Student: What surface of the target does this nanobody cover?

Tutor: It lies across a helix, several strands and nearby loops of Bacteroidota large ribosomal subunit protein bL25, where aromatic and aliphatic side chains sit among charged ones. All structures and binding changes here are computed, not measured.

Student: The target sequence is: MEYVKITGEARPDTGKKATKAVRNGGGVPCCIYGEKNINFSTTAKELKNLVYTPAFKLAEITIGGAAHKCILKDIQFHPTTEEIVHIDFQELIPKRSIKVEVPVTLTGVAKGVRSGGKMLHLLRRIKIKTTPEKLVDELIANVDRLELGQSMRVKEIEIPEGIEVLVSPNIPICQVEIPRALRSATAAAAAAEAAGK

The starting nanobody is: QVQLVESGGGLAKPGGSLRLSCVATGTITRIGAVGWYRQAPGKDRELVAEILGKRRIDYADSVKGRFTISRDDAKNAVYLQMSDLKSEDTAVYYCNIVLIYYDNGLLPADEYWGQGTRVTVSS

A model of the two together, with the target as the first chain:
């Protein structure tokens, strides 16, 4: 797994006025939640490779020479400027459970796609509970067996040891959509059969 | 899904200008970041210019004052106006667009890259 390195500056004053001053200076106020809470600031440029990526990544945040290994826990965006307003991080503490959302990666080529269907990726990430030692940056769903019109649900994913899935096992992850042209041909064939052909 | 269509590359003389365009088509939700990258032969791909959110623009030092990045949300387009071109600007230029989705806590993003457009600056 890959850690995004972030340099942060400790911020002793977390009041409303001080927080607004950080943002007015071009910074992003942040917090690490762990054995003790740490308030710091950094820049959008430092956060780019963590925030604007489809890949799940861990953050290594250096504040005052001390490194903290964290996961990104929550991001607030400004509703009109879409700038990052605030980020919460969860410190990774050995053997302590964490809850995170990890991306689901579809592998293989569905039989239905080979037959002209379109793969729809319905659920892009899954909430899990695990420890830092067992954490994965993705869950793998092999779709080889899916035929036209079939779907795969959460319960059908192979889950690595030490990982508890926190979403309903019946939620569909992906589906092979039947193309319109094939639906029209199938409907025509069914209508012809019903008419005694 | 999303496809990026790049245009505007080609041959230019030193001191000349080119305007690169990148238009995103498909289901476009919210563009969280846009950028232009370039890769010269035998070198690593480098950031040229980017916009994070709607207003935070950053340029590579080598192009500052010569290149201007912009985005047009109505057209789902990203542009790179290149002026005062130099031979060291010769590279394949890649458009990058990152879509963001708001959700409970973590925000998975979708990242798209163009196939690249070649810019050659020679006398």
């Amino acid at each position: 797994m890959e850690y995004v390195k972030i340099t942060g500056e400790a911020r002793p004053d977390t009041g409303k006025k001080a927080t607004k001053a950080v943002r007015n200076g071009g910074g992003v106020p942040c917090c690490i939640y762990g054995e003790k809470n740490i308030n710091f600031s950094t820049t959008a440029k430092e956060l780019k490779n963590l925030v604007y990526t489809p890949a799940f990544k861990l953050a290594e945040i250096t504040i005052g020479g001390a490194a903290h290994k964290c996961i990104l826990k929550d991001i607030q965006f400004h509703p009109t400027t879409e700038e990052i307003v605030h980020i919460d991080f969860q410190e990774l503490i050995p053997k302590r459970s964490i809850k995170v959302e990890v991306p689901v990666t579809l592998t293989g080529v569905a039989k239905g796609v080979r037959s002209g269907g379109k793969m729809l990726h319905l659920l892009r990430r899954i909430k899990i509970k695990t420890t830092p030692e067992k954490l994965v940056d993705e869950l793998i769903a092999n779709v080889d067996r899916l035929e036209l019109g079939q779907s795969m649900r959460v319960k059908e994913i192979e889950i690595p040891e030490g990982i508890e899935v926190l979403v309903s096992p019946n939620i569909p992850i992906c589906q092979v959509e039947i193309p319109r042209a094939l639906r029209s041909a199938t409907a025509a064939a069914a209508a012809a059969e019903a008419a005694g052909k | 899904q999303v496809q990026l269509v790049e245009s505007g590359g080609g041959l230019a003389k030193p001191g000349g200008s080119l305007r690169l365009s990148c238009v995103a088509t498909g289901t476009i939700t919210r563009i969280g970041a846009v950028g232009w990258y370039r890769q010269a032969p035998g070198k690593d791909r480098e950031l040229v210019a980017e916009i994070l959110g709607k207003r935070r623009i950053d340029y590579a030092d080598s192009v500052k004052g010569r290149f201007t990045i912009s985005r047009d949300d109505a057209k789902n387009a990203v542009y790179l106006q290149m002026s005062d071109l130099k031979s060291e600007d010769t590279a394949v230029y890649y458009c990058n667009i990152v879509l963001i989705y708001y959700d409970n806590g973590l925000l998975p993003a979708d990242e798209y890259w163009g196939q690249g457009t070649r810019v050659t600056v020679s006398s």

Numbering each chain sequentially, how do they meet?

Tutor: Binder A33, L52, V98 and I100 surround target Y52. Binder R30, E50, R56 and D58 form salt bridges with target E82, K48, E83 and K45, respectively. Each mutant is compared with the reference, the best design so far.

Student: What do the binder swaps K54A+L106I do?

Tutor: Predicted binding is essentially unchanged. In CDR2, A54 loses target E82 but keeps the backbone hydrogen bond to T81, which needs no side chain. In CDR3, I106 retains target E101 while releasing L72 and K73.

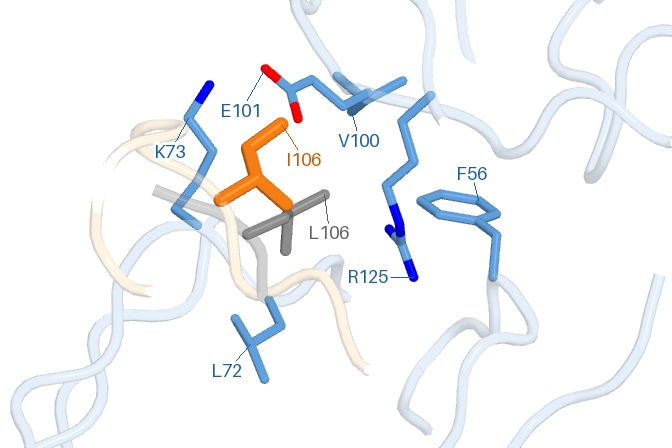
L106I is shown with the old side chain gray, the new one orange, and target residues including L72, K73 and E101 blue. Throughout, dashed lines are the polar contacts of just the one model drawn; only those that persist from model to model count as bonds in the text.

Student: And L52H+N104M?

Tutor: This mutant is predicted to impair binding severely, and it cannot be placed reliably. CDR2's L52 lay against target A44, K48 and Y52, whereas CDR3's N104 only grazed E101, so the more polar histidine is the likelier cause.

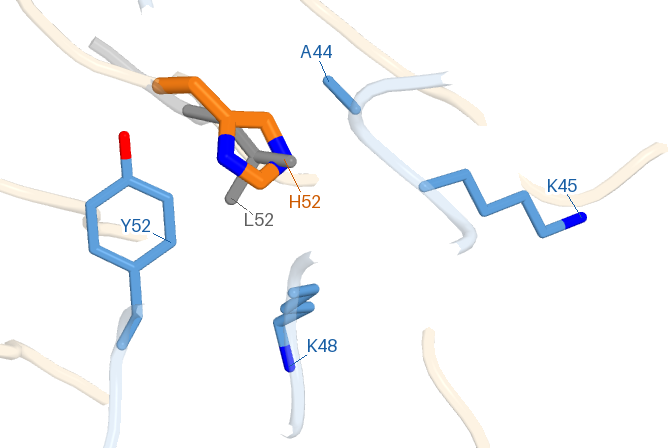
L52H appears beside target A44, K48 and Y52.

Student: What about E50L+R56G in CDR2?

Tutor: Binding is predicted to be greatly impaired, with no dependable pose. The swaps remove the charges that paired with target K48 and E83, though their costs cannot be separated.

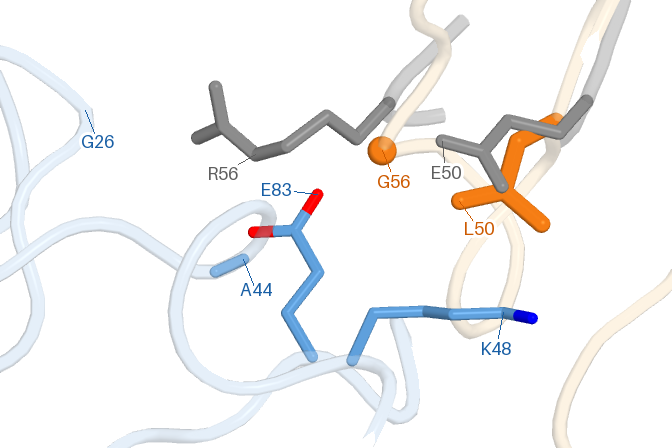
E50L+R56G is shown with target A44, K48 and E83.

Student: How does A33K+L107Y fare?

Tutor: It is predicted to improve binding and becomes the reference. In CDR1, K33 touches target Y52 as alanine did, perhaps covering more of the ring. In CDR3, L107 rested on target I75 and F77, while Y107 merely brushes I75 and R125. The contacts do not clearly explain the gain.

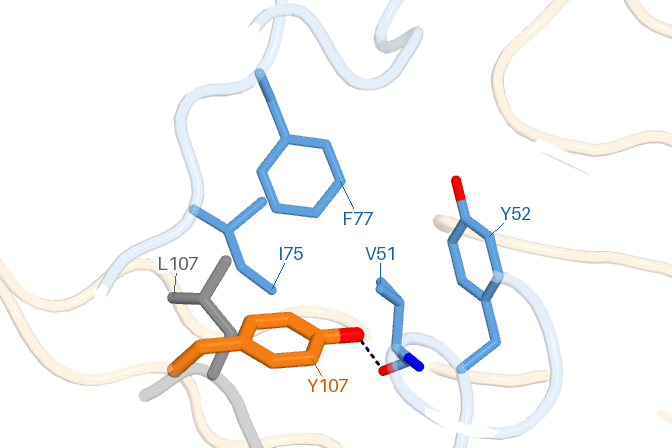
L107Y appears near target I75 and F77.

Student: What of R56V+I100W+Y107F+P108D?

Tutor: Predicted binding holds level, so the reference stays. In CDR3, W100 adds a hydrogen bond to target V51's backbone, F107 settles against target V51, K57, I75 and F77, and D108 pairs with target R125. Losing R56's salt bridge and the backbone bond to target T81 may offset these gains.

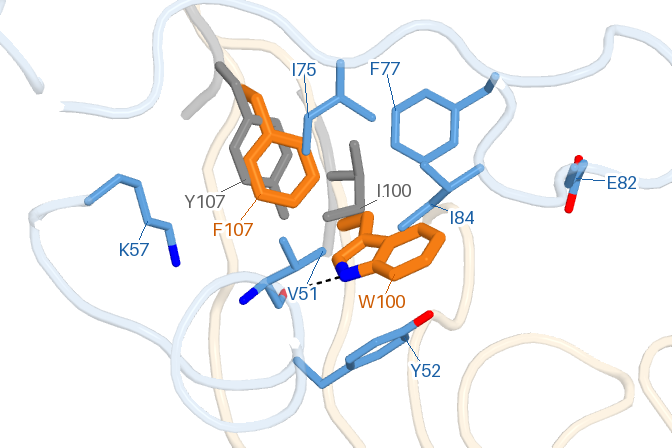
I100W+Y107F is drawn with target V51, Y52, I75 and F77.

Student: And R30H+G53F+A109F+D110Q?

Tutor: Together they are predicted to impair binding sharply, leaving the pose uncertain. Binder R30 and D110 had salt bridges to target E82 and R124, and A109 skimmed target T53. CDR2's G53 sat close to target Y52, T81 and E82, where a ring may not fit.

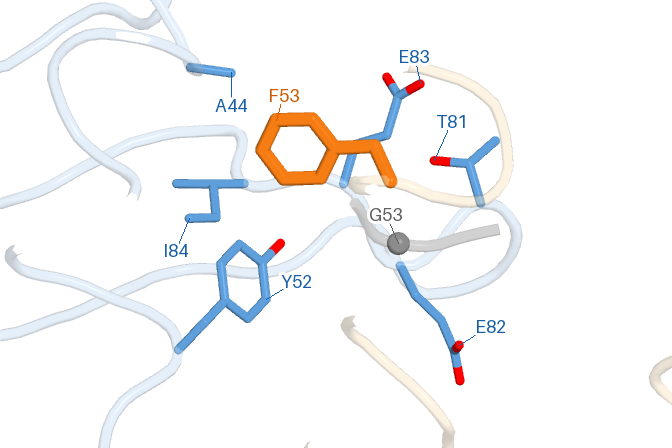
G53F is shown among target Y52, T81 and E82.

Student: What happens with I31E+G53E+D58V+Y107G?

Tutor: A large impairment of binding is predicted, again without a trustworthy structure. Binder positions 31 and 53 both bordered target E82, so glutamates there might be repelled. D58V also removes the partner of target K45, while Y107 had little contact to lose.

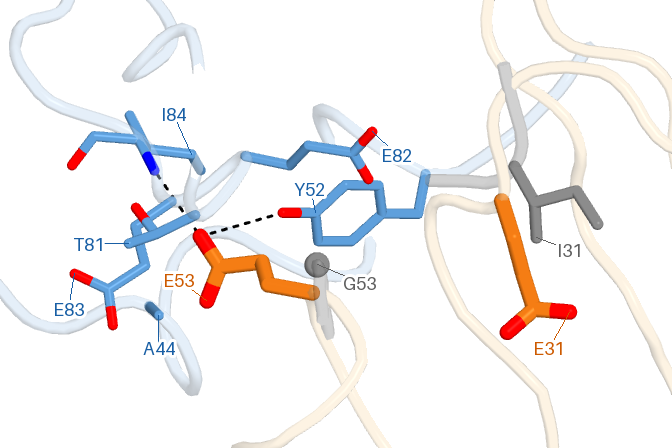
I31E+G53E appears with target T81, E82 and E83.

Student: And I31V+Y101K+Y107F+D110N?

Tutor: That set is predicted to impair binding. V31 still grazes target E82, position 101 still lacks a stable partner, and F107 reaches target L72. Neutral N110 gives up the salt bridge to target R124, a plausible cost, and the binder's L52 slips off target A44.

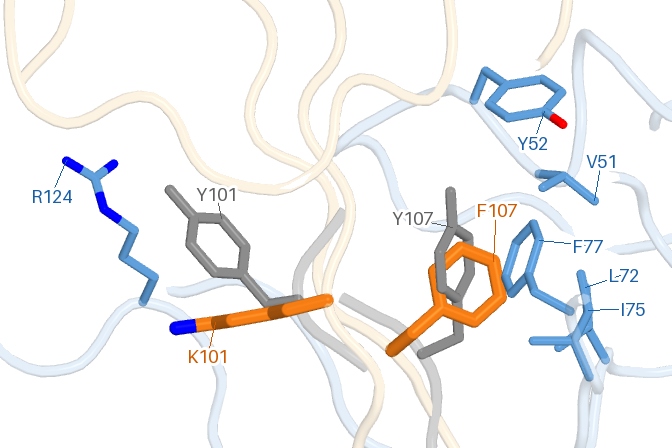
Y101K+Y107F is drawn with target L72, I75 and R124.

Student: What does I31L+Y107T do?

Tutor: It leaves predicted binding about the same. In CDR1, L31 skims target E82 as isoleucine did, and T107 loses only faint contacts with target I75 and R125.

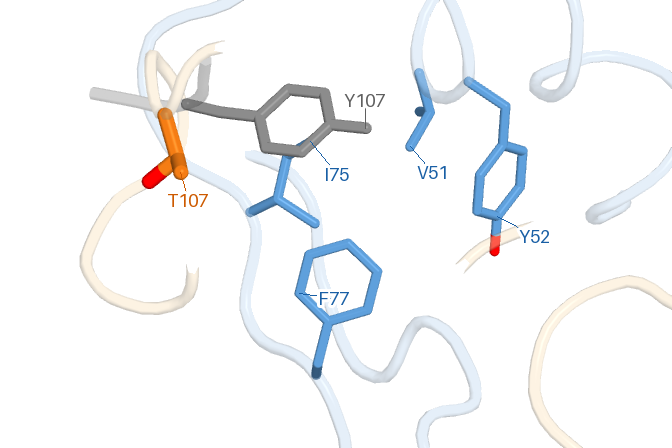
Y107T appears near target V51, I75 and F77.

Student: And R30S+Y107G?

Tutor: No real change in binding is predicted. Neither new residue holds the target, and R30's salt bridge to target E82 disappears, as does the backbone bond to T81. New contacts may compensate, including binder Y102 with target E82 and binder L106 with target I75.

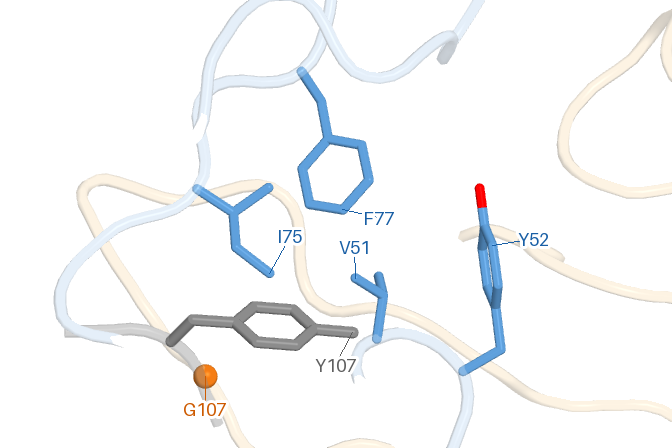
Y107G is shown with target Y52, I75 and F77.

Student: How about L106Y+P108H in CDR3?

Tutor: This pair is predicted to improve binding greatly and is carried forward. L106 touched only target E101, whereas Y106 spans V100, E101 and K127. P108 grazed target R125, whereas H108 hydrogen-bonds to both E101 and R125, plausibly because histidine can donate and accept. Binder Y101 and Y102 also gain hydrogen bonds, to target R125 and the I75 backbone, although D58's salt bridge is lost.

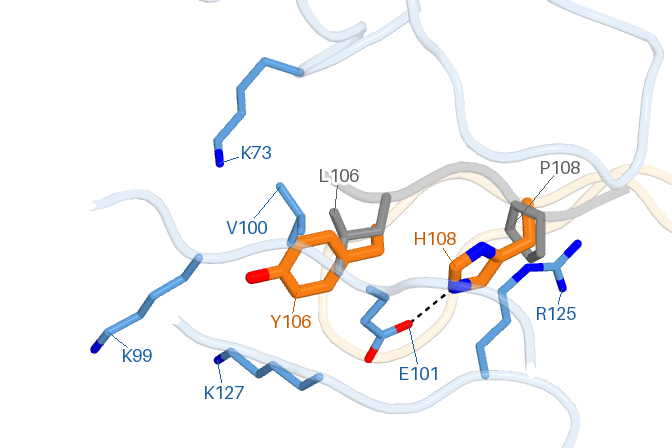
L106Y+P108H is drawn with target V100, E101, R125 and K127.

Student: What about L52S+K54Y+R56Y+V98T?

Tutor: It is predicted to impair binding heavily. The pose shifts, and the small, polar S52 and T98 both leave target Y52. The backbone bond to target T81 and the salt bridges to E82 and E83 also vanish, suggesting that two neighbouring anchors fail together.

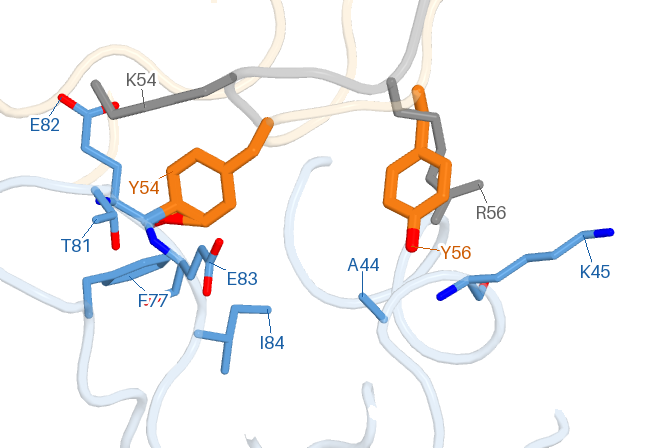
K54Y+R56Y is shown near target K45, T81, E82 and E83, with the old binder laid onto the new pose.

Student: And R30K+I31V+K33E+Y101K?

Tutor: Here too, binding is predicted to be strongly impaired. K30 loses the salt bridge to target E82, though binder R71 picks one up, and V31 changes little. E33 still touches target Y52, with its charge reversed. K101 loses the hydrogen bond to target R125, whose positive charge may also disfavor lysine.

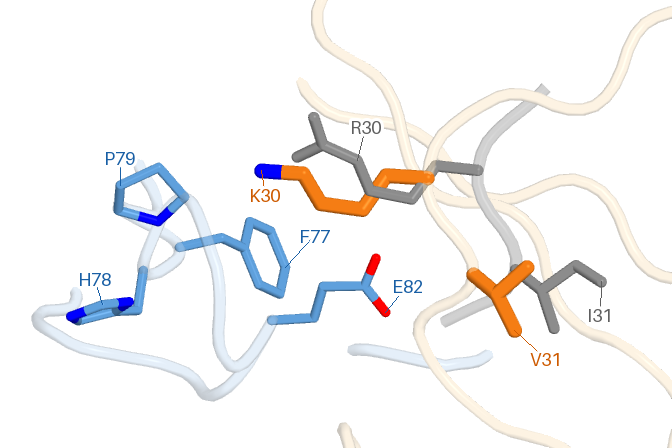
R30K+I31V appears beside target F77, P79 and E82.

Student: What comes of L99D+I100H+Y102H+E111S?

Tutor: These CDR3 swaps are predicted to improve binding, giving a new reference. H100 keeps target F77 and trades contact with Y52 for a hydrogen bond to E82, which may suit this border between aromatic and acidic surface. H102 and S111 preserve the contacts with target I75 and P54, and D99, like the leucine, has no lasting partner. No single swap can be credited.

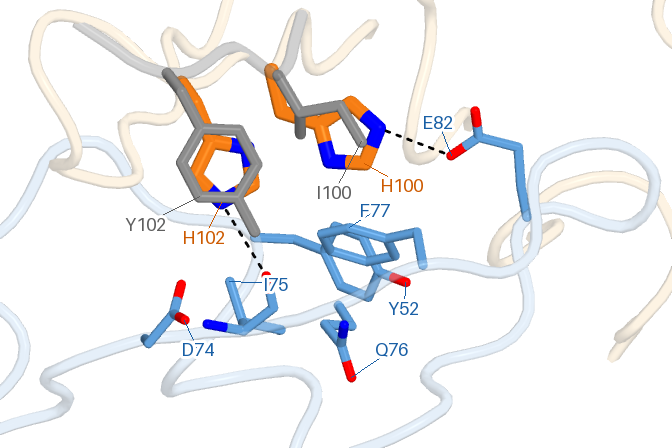
I100H+Y102H is drawn with target Y52, I75, F77 and E82.

Student: And Y106L+A109V?

Tutor: The mutant is predicted to impair binding. L106 no longer reaches target V100 and K127. V109 adds target P54 but loses a backbone hydrogen bond to R125. The hydrogen bonds to target T81 and E82 go too, so the missing ring may be only part of the cost.

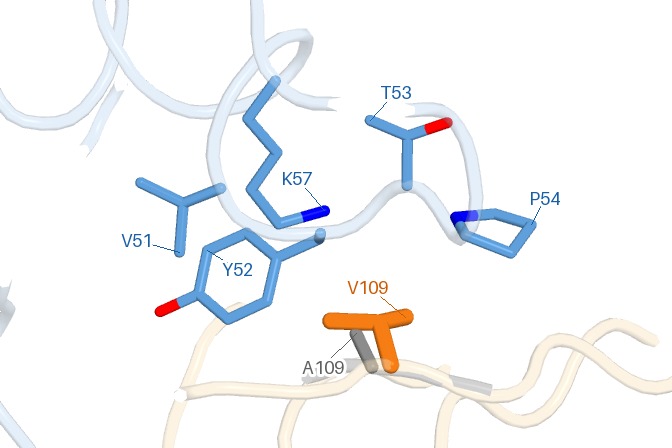
A109V appears with target Y52, T53 and P54.

Student: What about L52K+Y106H?

Tutor: Severely impaired binding is predicted, and no credible pose emerges. Lysine would put a positive charge beside target K48, where leucine offered a nonpolar surface, and histidine may cover target V100, E101 and K127 less well than tyrosine.

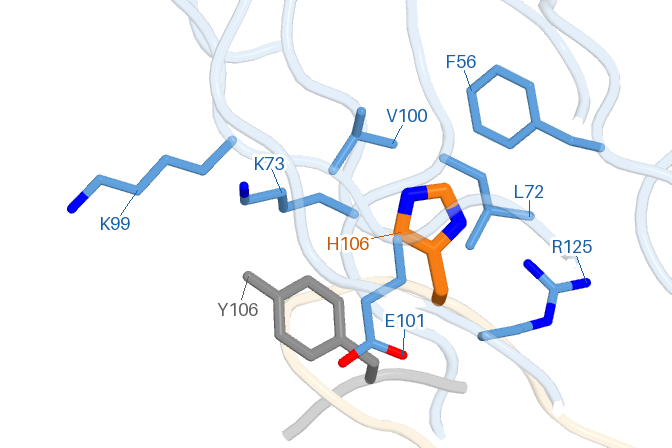
Y106H is shown near target K73, V100 and E101.

Student: And G53K+V98L?

Tutor: They are predicted to impair binding greatly. L98 keeps target Y52 and adds T53, and K53 reaches target E83. However, binder K54 loses its hold on target T81, and R30 no longer lies against target E82. A side chain at binder position 53 may push that target loop away.

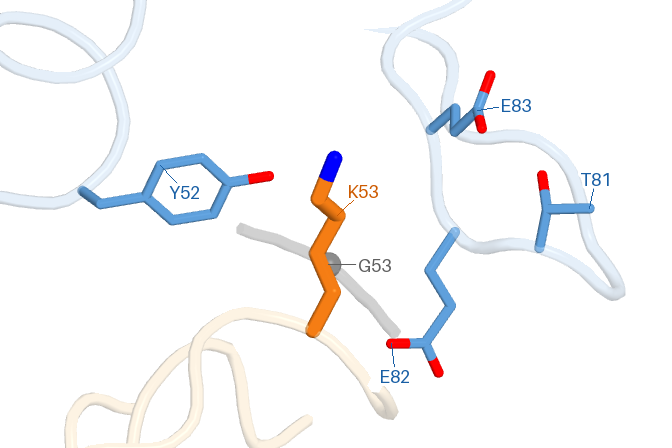
G53K is drawn with target Y52, T81, E82 and E83.

Student: Which design is best overall?

Tutor: The one carrying A33K+L99D+I100H+Y102H+L106Y+L107Y+P108H+E111S. It is predicted to bind far better than the start, with a confidently modelled interface.

Its sequence is: QVQLVESGGGLAKPGGSLRLSCVATGTITRIGKVGWYRQAPGKDRELVAEILGKRRIDYADSVKGRFTISRDDAKNAVYLQMSDLKSEDTAVYYCNIVDHYHDNGYYHADSYWGQGTRVTVSS

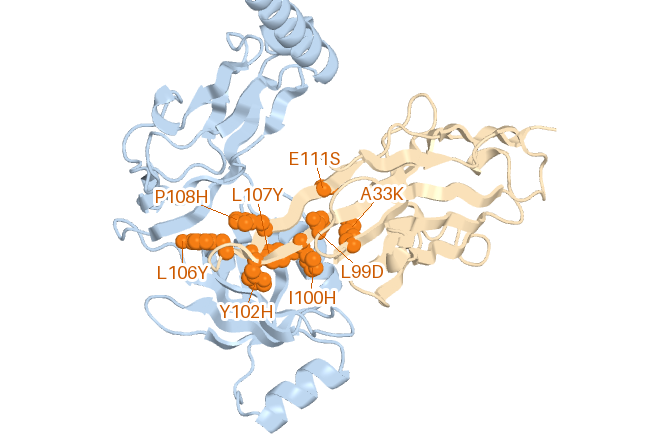
The final complex shows the target in pale blue and the binder in pale orange, with side chains that differ from the start as orange spheres.

Student: So what does this target want from a binder?

Tutor: The predictions favor a CDR3 with rings that can also hydrogen-bond: tyrosine at 106 across target V100, E101 and K127, histidine at 108 between target E101 and R125, tyrosine at 101 toward target R125, and histidine at 100 between target F77 and E82. They also favor keeping binder K33, L52 and V98 around target Y52, an acid at 50 facing target K48, and glycine at 53 beside the target's T81 loop.

They disfavor polar or charged replacements for binder L52, large side chains at 53 and lysine at 101. Binder position 107 tolerated several side chains in an earlier reference, although its tyrosine ends up well seated against target V51, K57, I75 and F77. Since every mutant combines swaps, these preferences for single positions remain inferences.